Edits to a minibinder against a Gp49 family protein

The target is a Gp49 family protein from the Bacillus cereus group, possibly a single domain of it.

Target sequence: MNKITLDHINAILSDTQFEVDEKHGKLTIVTAMLPNGFTITESAGCVDPINYDKNIGIEICKRKITDKIWYLEGYCLQQKLYEKGDK

Starting binder: MLEIESEEEIEEAREELEELGDNGEFEEALDLMEEVGEVFHEQEDSELRTAIIIVLVDFYEEFIRAIDDEDLKDRLEEIMRNAESPYVIN

Predicted complex (target, then binder):
Amino acid sequence: MNKITLDHINAILSDTQFEVDEKHGKLTIVTAMLPNGFTITESAGCVDPINYDKNIGIEICKRKITDKIWYLEGYCLQQKLYEKGDK
Amino acid sequence: MLEIESEEEIEEAREELEELGDNGEFEEALDLMEEVGEVFHEQEDSELRTAIIIVLVDFYEEFIRAIDDEDLKDRLEEIMRNAESPYVIN
Repeated sequence: MNKITLDHINAILSDTQFEVDEKHGKLTIVTAMLPNGFTITESAGCVDPINYDKNIGIEICKRKITDKIWYLEGYCLQQKLYEKGDK
Repeated sequence: MLEIESEEEIEEAREELEELGDNGEFEEALDLMEEVGEVFHEQEDSELRTAIIIVLVDFYEEFIRAIDDEDLKDRLEEIMRNAESPYVIN
């Protein structure tokens, strides 16, 4: 039986290329290139620049990217099982 | 126990969260995560704020997949939204 495991997600993350960019003194942008070439972009920012912290923005973006990878891998597994078993 | 004013206190919170999670005591673990998130809002030191959010994200990733109870999962998501709210998204 197939399922998405934490080890599988961690392997994807380990092979993912991350790039960080900052804009306007209040916005963190993180792009991810997954090992299969698919890309994800997330951002996190503050209304007031005084609340801005690059490292906090990076961590928020990483969480959002990781959640999206879980979602995408779930879809891919479902599609693979559909193609093999049902239609 | 939530006066987090040093890295040592952050590590104490991390150790307690790890123990609660290992024991399957997720309601108590989420109680602690909520308190950590409230300290995050009150903390002005950038280095401590970063360390606190890292703890929250680490245990979110572990707990969101370990919890079977949908109400507890919803509560965990709310804890994270509340913690991240000053860092507002476009």

All structures and outcomes here come from a prediction model, not from experiments.

1. R65H changed a residue in the binder's third helix. R65 had no contacts to assign, since the starting design could not be reliably placed on the target. The predicted effect was positive, and this variant became the current lead. H65 rested against target W70, and a compact ring probably suited that indole better than a long, flexible arginine did.

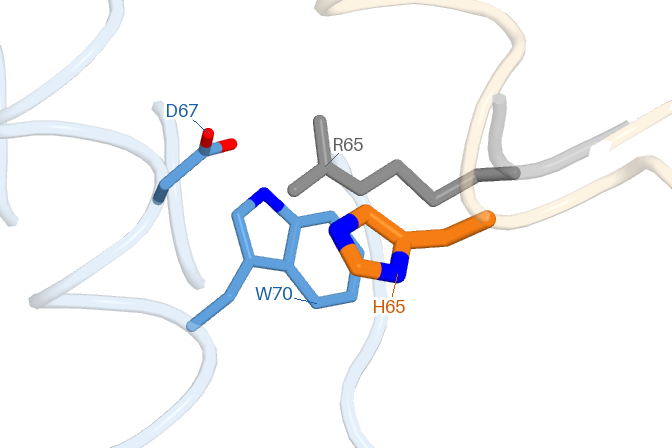
R65H near target D67 and W70, with the old side chain in gray, the new one in orange and target residues in blue. Only one of the repeated predictions is pictured each time, with dashes for its possible hydrogen bonds; the text goes by what most predictions agree on, which may be fewer bonds.

2. F59I altered a helix 3 residue that made no consistent contact with the target. The variant ranked lower and was dropped. I59 stayed out of the interface too, but binder Y60 lost its packing against target D67 and binder E61 sat near that same acid, although H65 gained a hydrogen bond to target W70. The phenylalanine may have helped position the helix from behind.

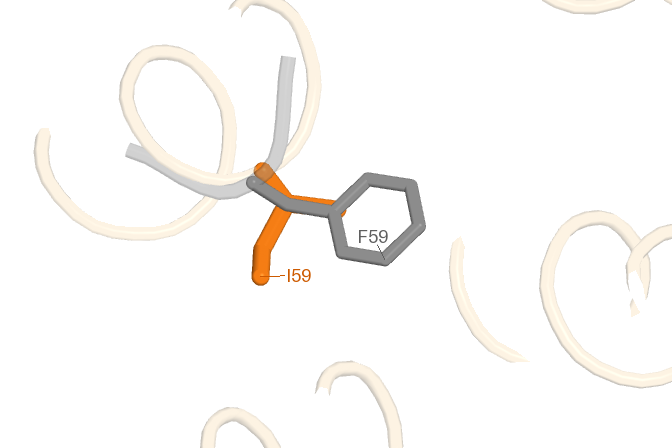
F59I, with no target residue close enough to be drawn.

3. E61L replaced a helix 3 glutamate that lay against target T66. Predicted binding improved, and the edit joined R65H in the current lead. L61 touched the same threonine, so the contacts alone did not explain the gain. Removing a negative charge from the neighborhood of target D67 was a plausible cause.

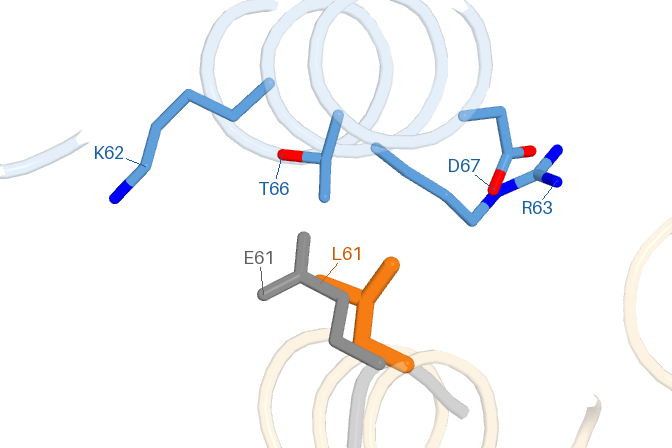
E61L with target K62, R63, T66 and D67.

4. Y60Q removed a helix 3 tyrosine that leaned on target R63 and D67 and hydrogen-bonded to D67. By the model, this variant was far less likely to bind, and it had no dependable position on the target. Glutamine can form hydrogen bonds, but it likely could not replace the reach and flat surface of the tyrosine.

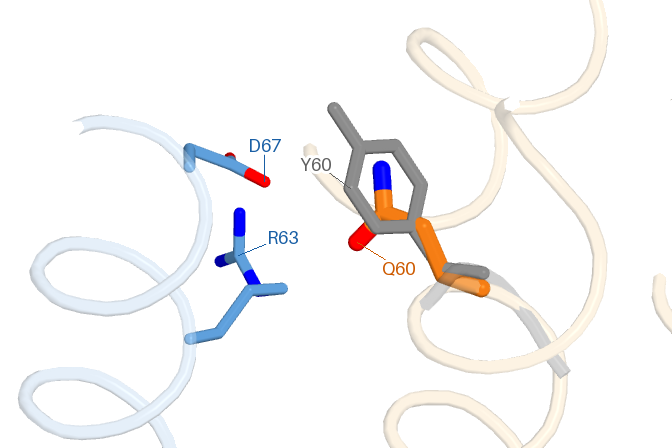
Y60Q beside target R63 and D67.

5. E84Q neutralized a helix 4 glutamate that touched target I60 and formed a salt bridge with target R63. The predicted effect was strongly negative, and the model could no longer settle on a complex. Because glutamine has nearly the same shape as glutamate, the result pointed to the charge as the important feature.

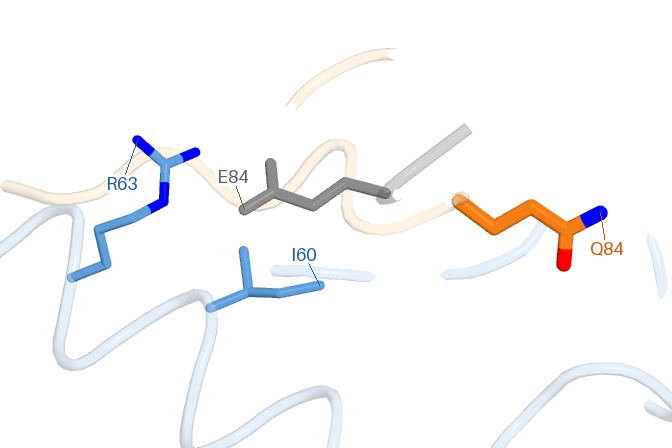
E84Q with target I60 and R63, the variant laid onto the earlier design's pose.

6. F40L+Y87R exchanged two aromatic residues. F40, in helix 2, contacted target I56. Y87, in the C-terminal loop, nestled among target A44, G45, C46, Y52, I56 and I60 and hydrogen-bonded to the backbone of N51 and D53. The pair was inferior by the score and was not kept. L40 only grazed I56, while R87 retained just C46, I56 and I60 and made neither backbone bond. Binder S46 also lost its hydrogen bond to target D53, though binder R49 gained a salt bridge there and V57 reached target E59. A poorer fit around I56 may have been responsible, but the two edits could not be separated.

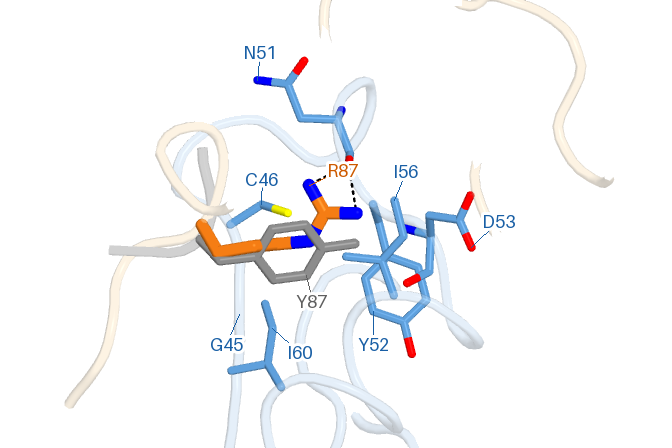
Y87R among target G45, C46, N51, Y52, D53, I56 and I60.

7. V57Q+Y60N put amides at two helix 3 positions, where V57 touched target R63 and Y60 engaged R63 and D67. The variant ranked far lower, with no trustworthy binding pose. Given Y60Q, losing the tyrosine could have been enough, so little could be concluded about V57Q.

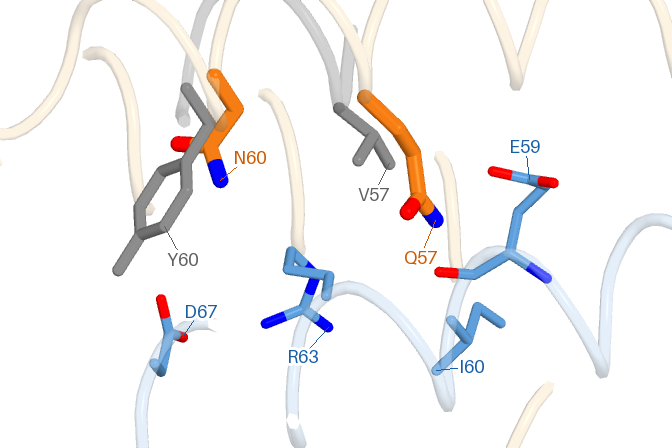
V57Q+Y60N with target E59, I60, R63 and D67.

8. T50W+M80Y enlarged two side chains. T50, in helix 3, hydrogen-bonded to target D53 and sat against N55, while M80, in helix 4, only brushed target R63. Predicted binding was greatly reduced, and the binder's placement became uncertain. Tryptophan may have been too large for the threonine's site, although the new tyrosine could also have disturbed the binder's fold.

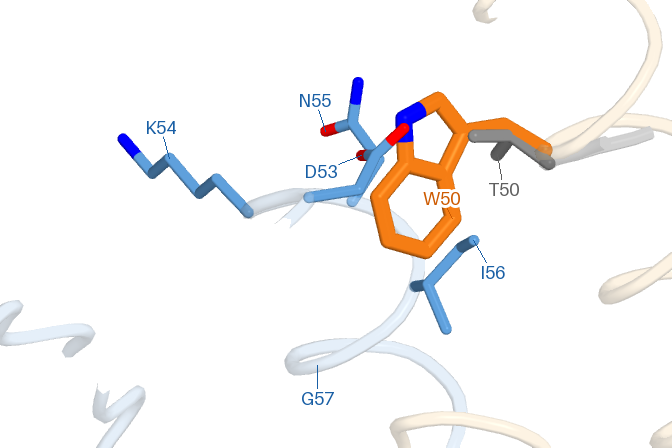
T50W with target D53, K54, N55, I56 and G57, the variant laid onto the earlier design's pose.

9. E84R+V88D reversed the charge of the binder's partner for target R63 and put an acid at a loop valine that lightly touched target G45 and V47. The combination was far inferior by the score and gave no reliable complex. Arginine facing arginine would be expected to repel, consistent with E84Q, but the share due to V88D remained unknown.

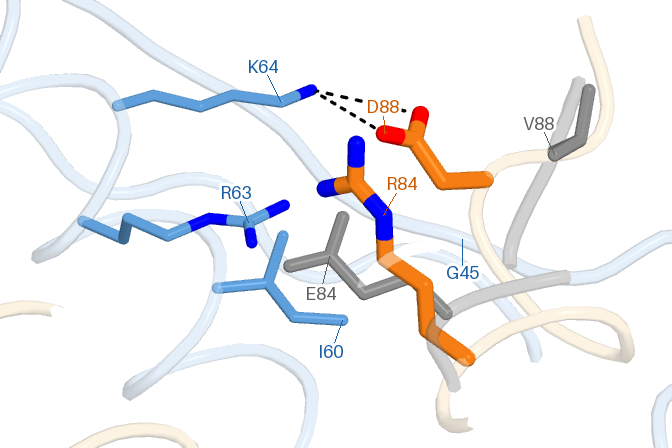
E84R+V88D with target G45, I60, R63 and K64.

10. T50L+E84W placed hydrophobic residues where T50 met target D53 and N55 and where E84 met target I60 and R63. The predicted effect was negative, so the current lead stood. L50 still touched N55 and W84 lay against I60 and R63, but the salt bridge was gone, as were the hydrogen bonds from binder T50 and S46 to D53. Tryptophan's broad face may have partly made up for the missing charge, which would explain a milder loss than with E84Q.

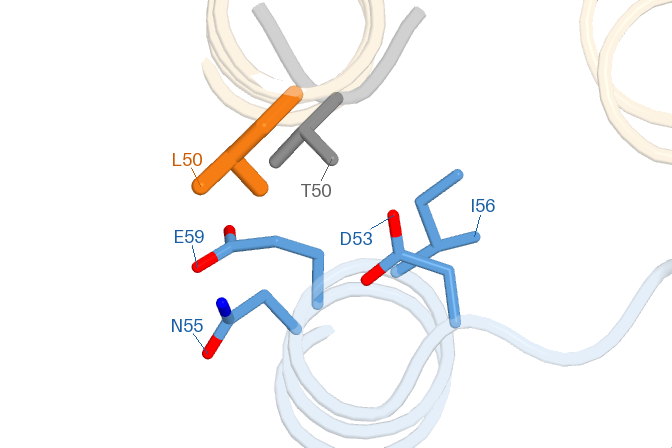
T50L near target D53, N55, I56 and E59.

11. Y60K put a positive charge in place of the tyrosine that spanned target R63 and D67. The model rated this variant far less likely to bind and could not place it with confidence. Lysine might have paired with D67, but it would also have sat beside R63. Together with the glutamine and asparagine variants, this suggested that polar groups could not stand in for the tyrosine ring.

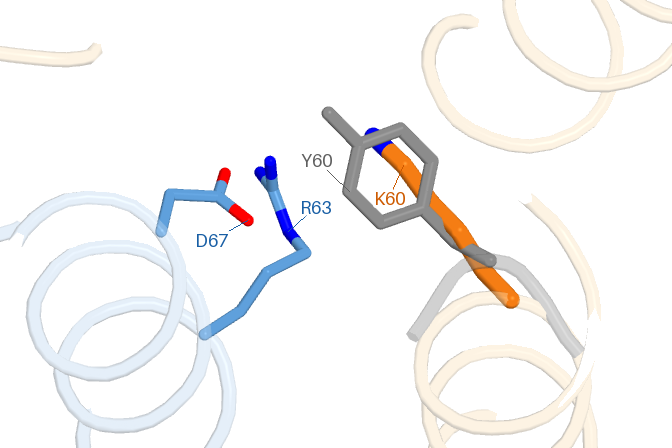
Y60K with target R63 and D67.

12. L61S shrank the leucine that rested on target T66. Predicted binding was essentially unchanged, and the current lead kept L61. S61 made only glancing contact with target L6, R63, T66 and W70, while binder V57 picked up target E59. Since serine did about as well as leucine, the earlier gain from E61L probably came from removing the acid more than from hydrophobic packing.

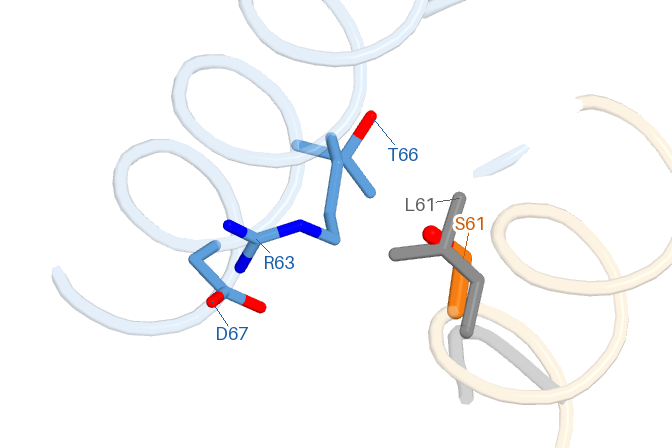
L61S with target R63, T66 and D67.

13. E62W replaced a helix 3 glutamate that lay against target L6. The variant ranked much lower, and no well-defined complex emerged. A neighboring leucine might seem to invite a hydrophobic partner, but the indole may have been too bulky, or the glutamate's charge may have mattered. The contacts did not settle which.

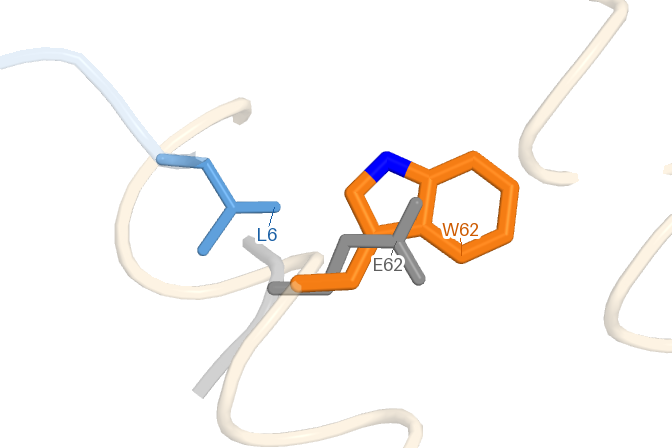
E62W beside target L6.

14. P86L+N90D changed the C-terminal loop, where P86 touched target N51 and N90 had no persistent partner. Predicted binding improved greatly, and both edits entered the current lead. L86 kept the contact with N51, and D90 formed a salt bridge with target K64. Binder I89 gained a backbone-to-backbone hydrogen bond with target G45 and packed against C46, while E84 added packing against target R63. The new charge pair may have anchored the tail, and losing the proline may have freed it to lie along the target's strand. Neither edit was tested alone.

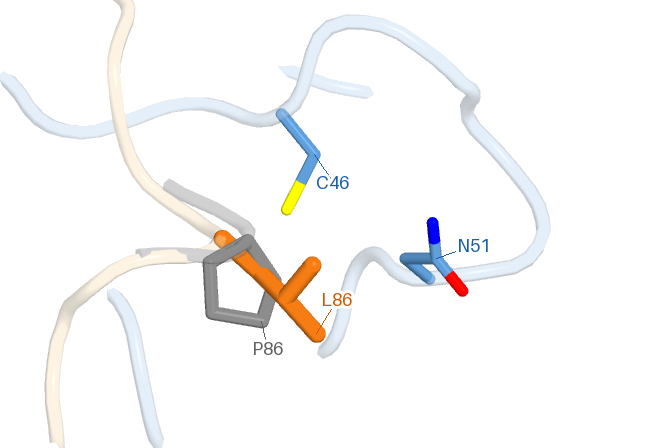
P86L with target C46 and N51.

15. T50K lengthened and charged the threonine that, in the current lead, sat against target N55. The predicted effect was strongly negative. K50 still touched N55 but formed no salt bridge with nearby target D53. Farther away, binder Y87 lost target Y52 and G57, and E84 lost its packing against R63. The longer side chain may have shifted the binder, which fitted the losses in the variants carrying tryptophan or leucine here.

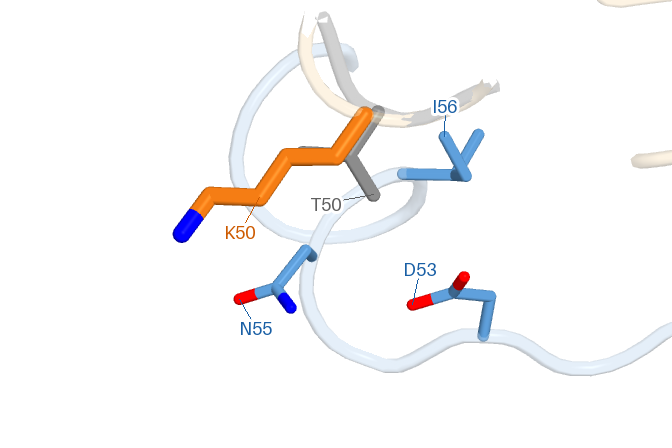
T50K with target D53, N55 and I56.

16. Y87S cut back the loop tyrosine that contacted target A44, G45, C46, Y52, I56, G57 and I60 and hydrogen-bonded to the D53 backbone. This variant was far inferior by the score. S87 only skimmed I56 and I60. Binder L86 came away from target N51 and I89 lost both its packing and its backbone bond with G45, although V57 gained contact with target R63. The tyrosine apparently both filled a pocket and held the surrounding loop in place.

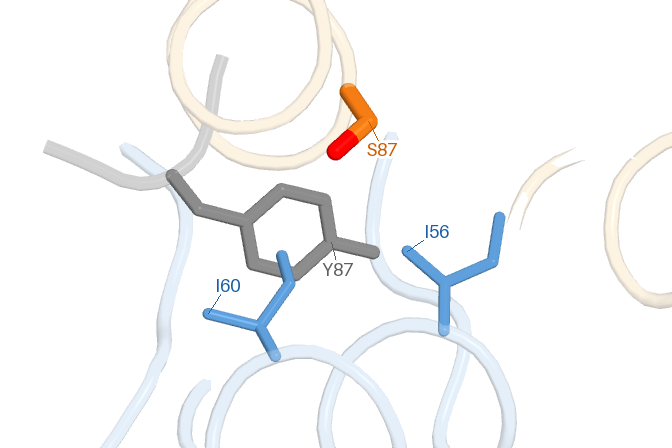
Y87S with target I56 and I60, the old binder laid onto the new pose.

17. H65F+Y87L replaced the histidine on target W70 and the tyrosine in that same pocket. Predicted binding was sharply reduced, and the model found no convincing pose. Leucine has neither the ring nor the hydroxyl of tyrosine, so its failure would agree with the other variants at 87. H65F was not isolated, and its own effect stayed unknown.

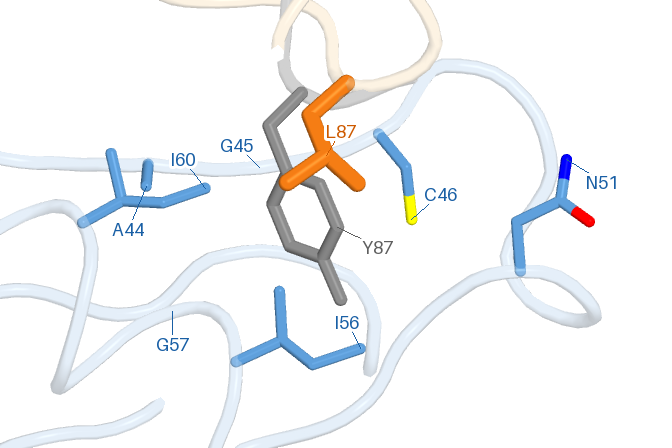
Y87L among target A44, G45, C46, N51, I56, G57 and I60.

The best design overall was variant 14, carrying R65H+E61L+P86L+N90D. It ranked far above the start and had a confidently predicted interface.

Final binder: MLEIESEEEIEEAREELEELGDNGEFEEALDLMEEVGEVFHEQEDSELRTAIIIVLVDFYLEFIHAIDDEDLKDRLEEIMRNAESLYVID

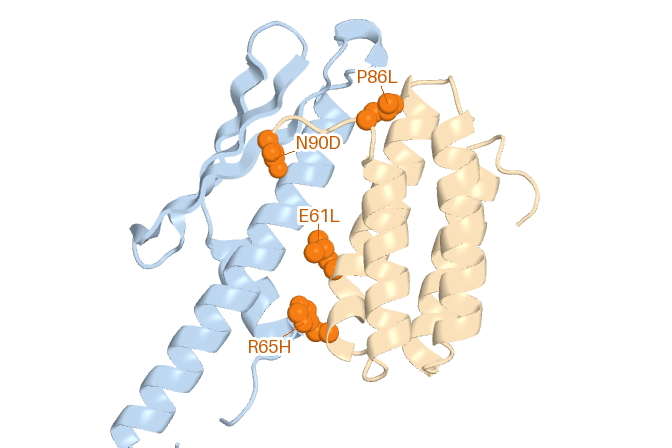
The final complex, with the target in pale blue, the binder in pale orange and the side chains that differ from the start as orange spheres.

For this target, the predictions favor a binder with two well-placed tyrosines. Y87 fills the pocket between target A44 to C46, Y52, I56 and I60, and Y60 lies across target R63 and D67 with a hydrogen bond to the acid. They also favor acids opposite the target's basic residues: E84 for R63 and, on the evidence of a paired edit, D90 for K64 together with L86. In that tail, the backbone of V88 and I89 bonds to target G45. Along helix 3, the preferred choices are a small threonine at 50, an uncharged residue at 61, and histidine over arginine at 65, facing target W70. The predictions argue against replacing either tyrosine, removing or reversing the charge at 84, adding bulk at 50 or 62, and swapping F59 for isoleucine, even though it makes no steady contact with the target.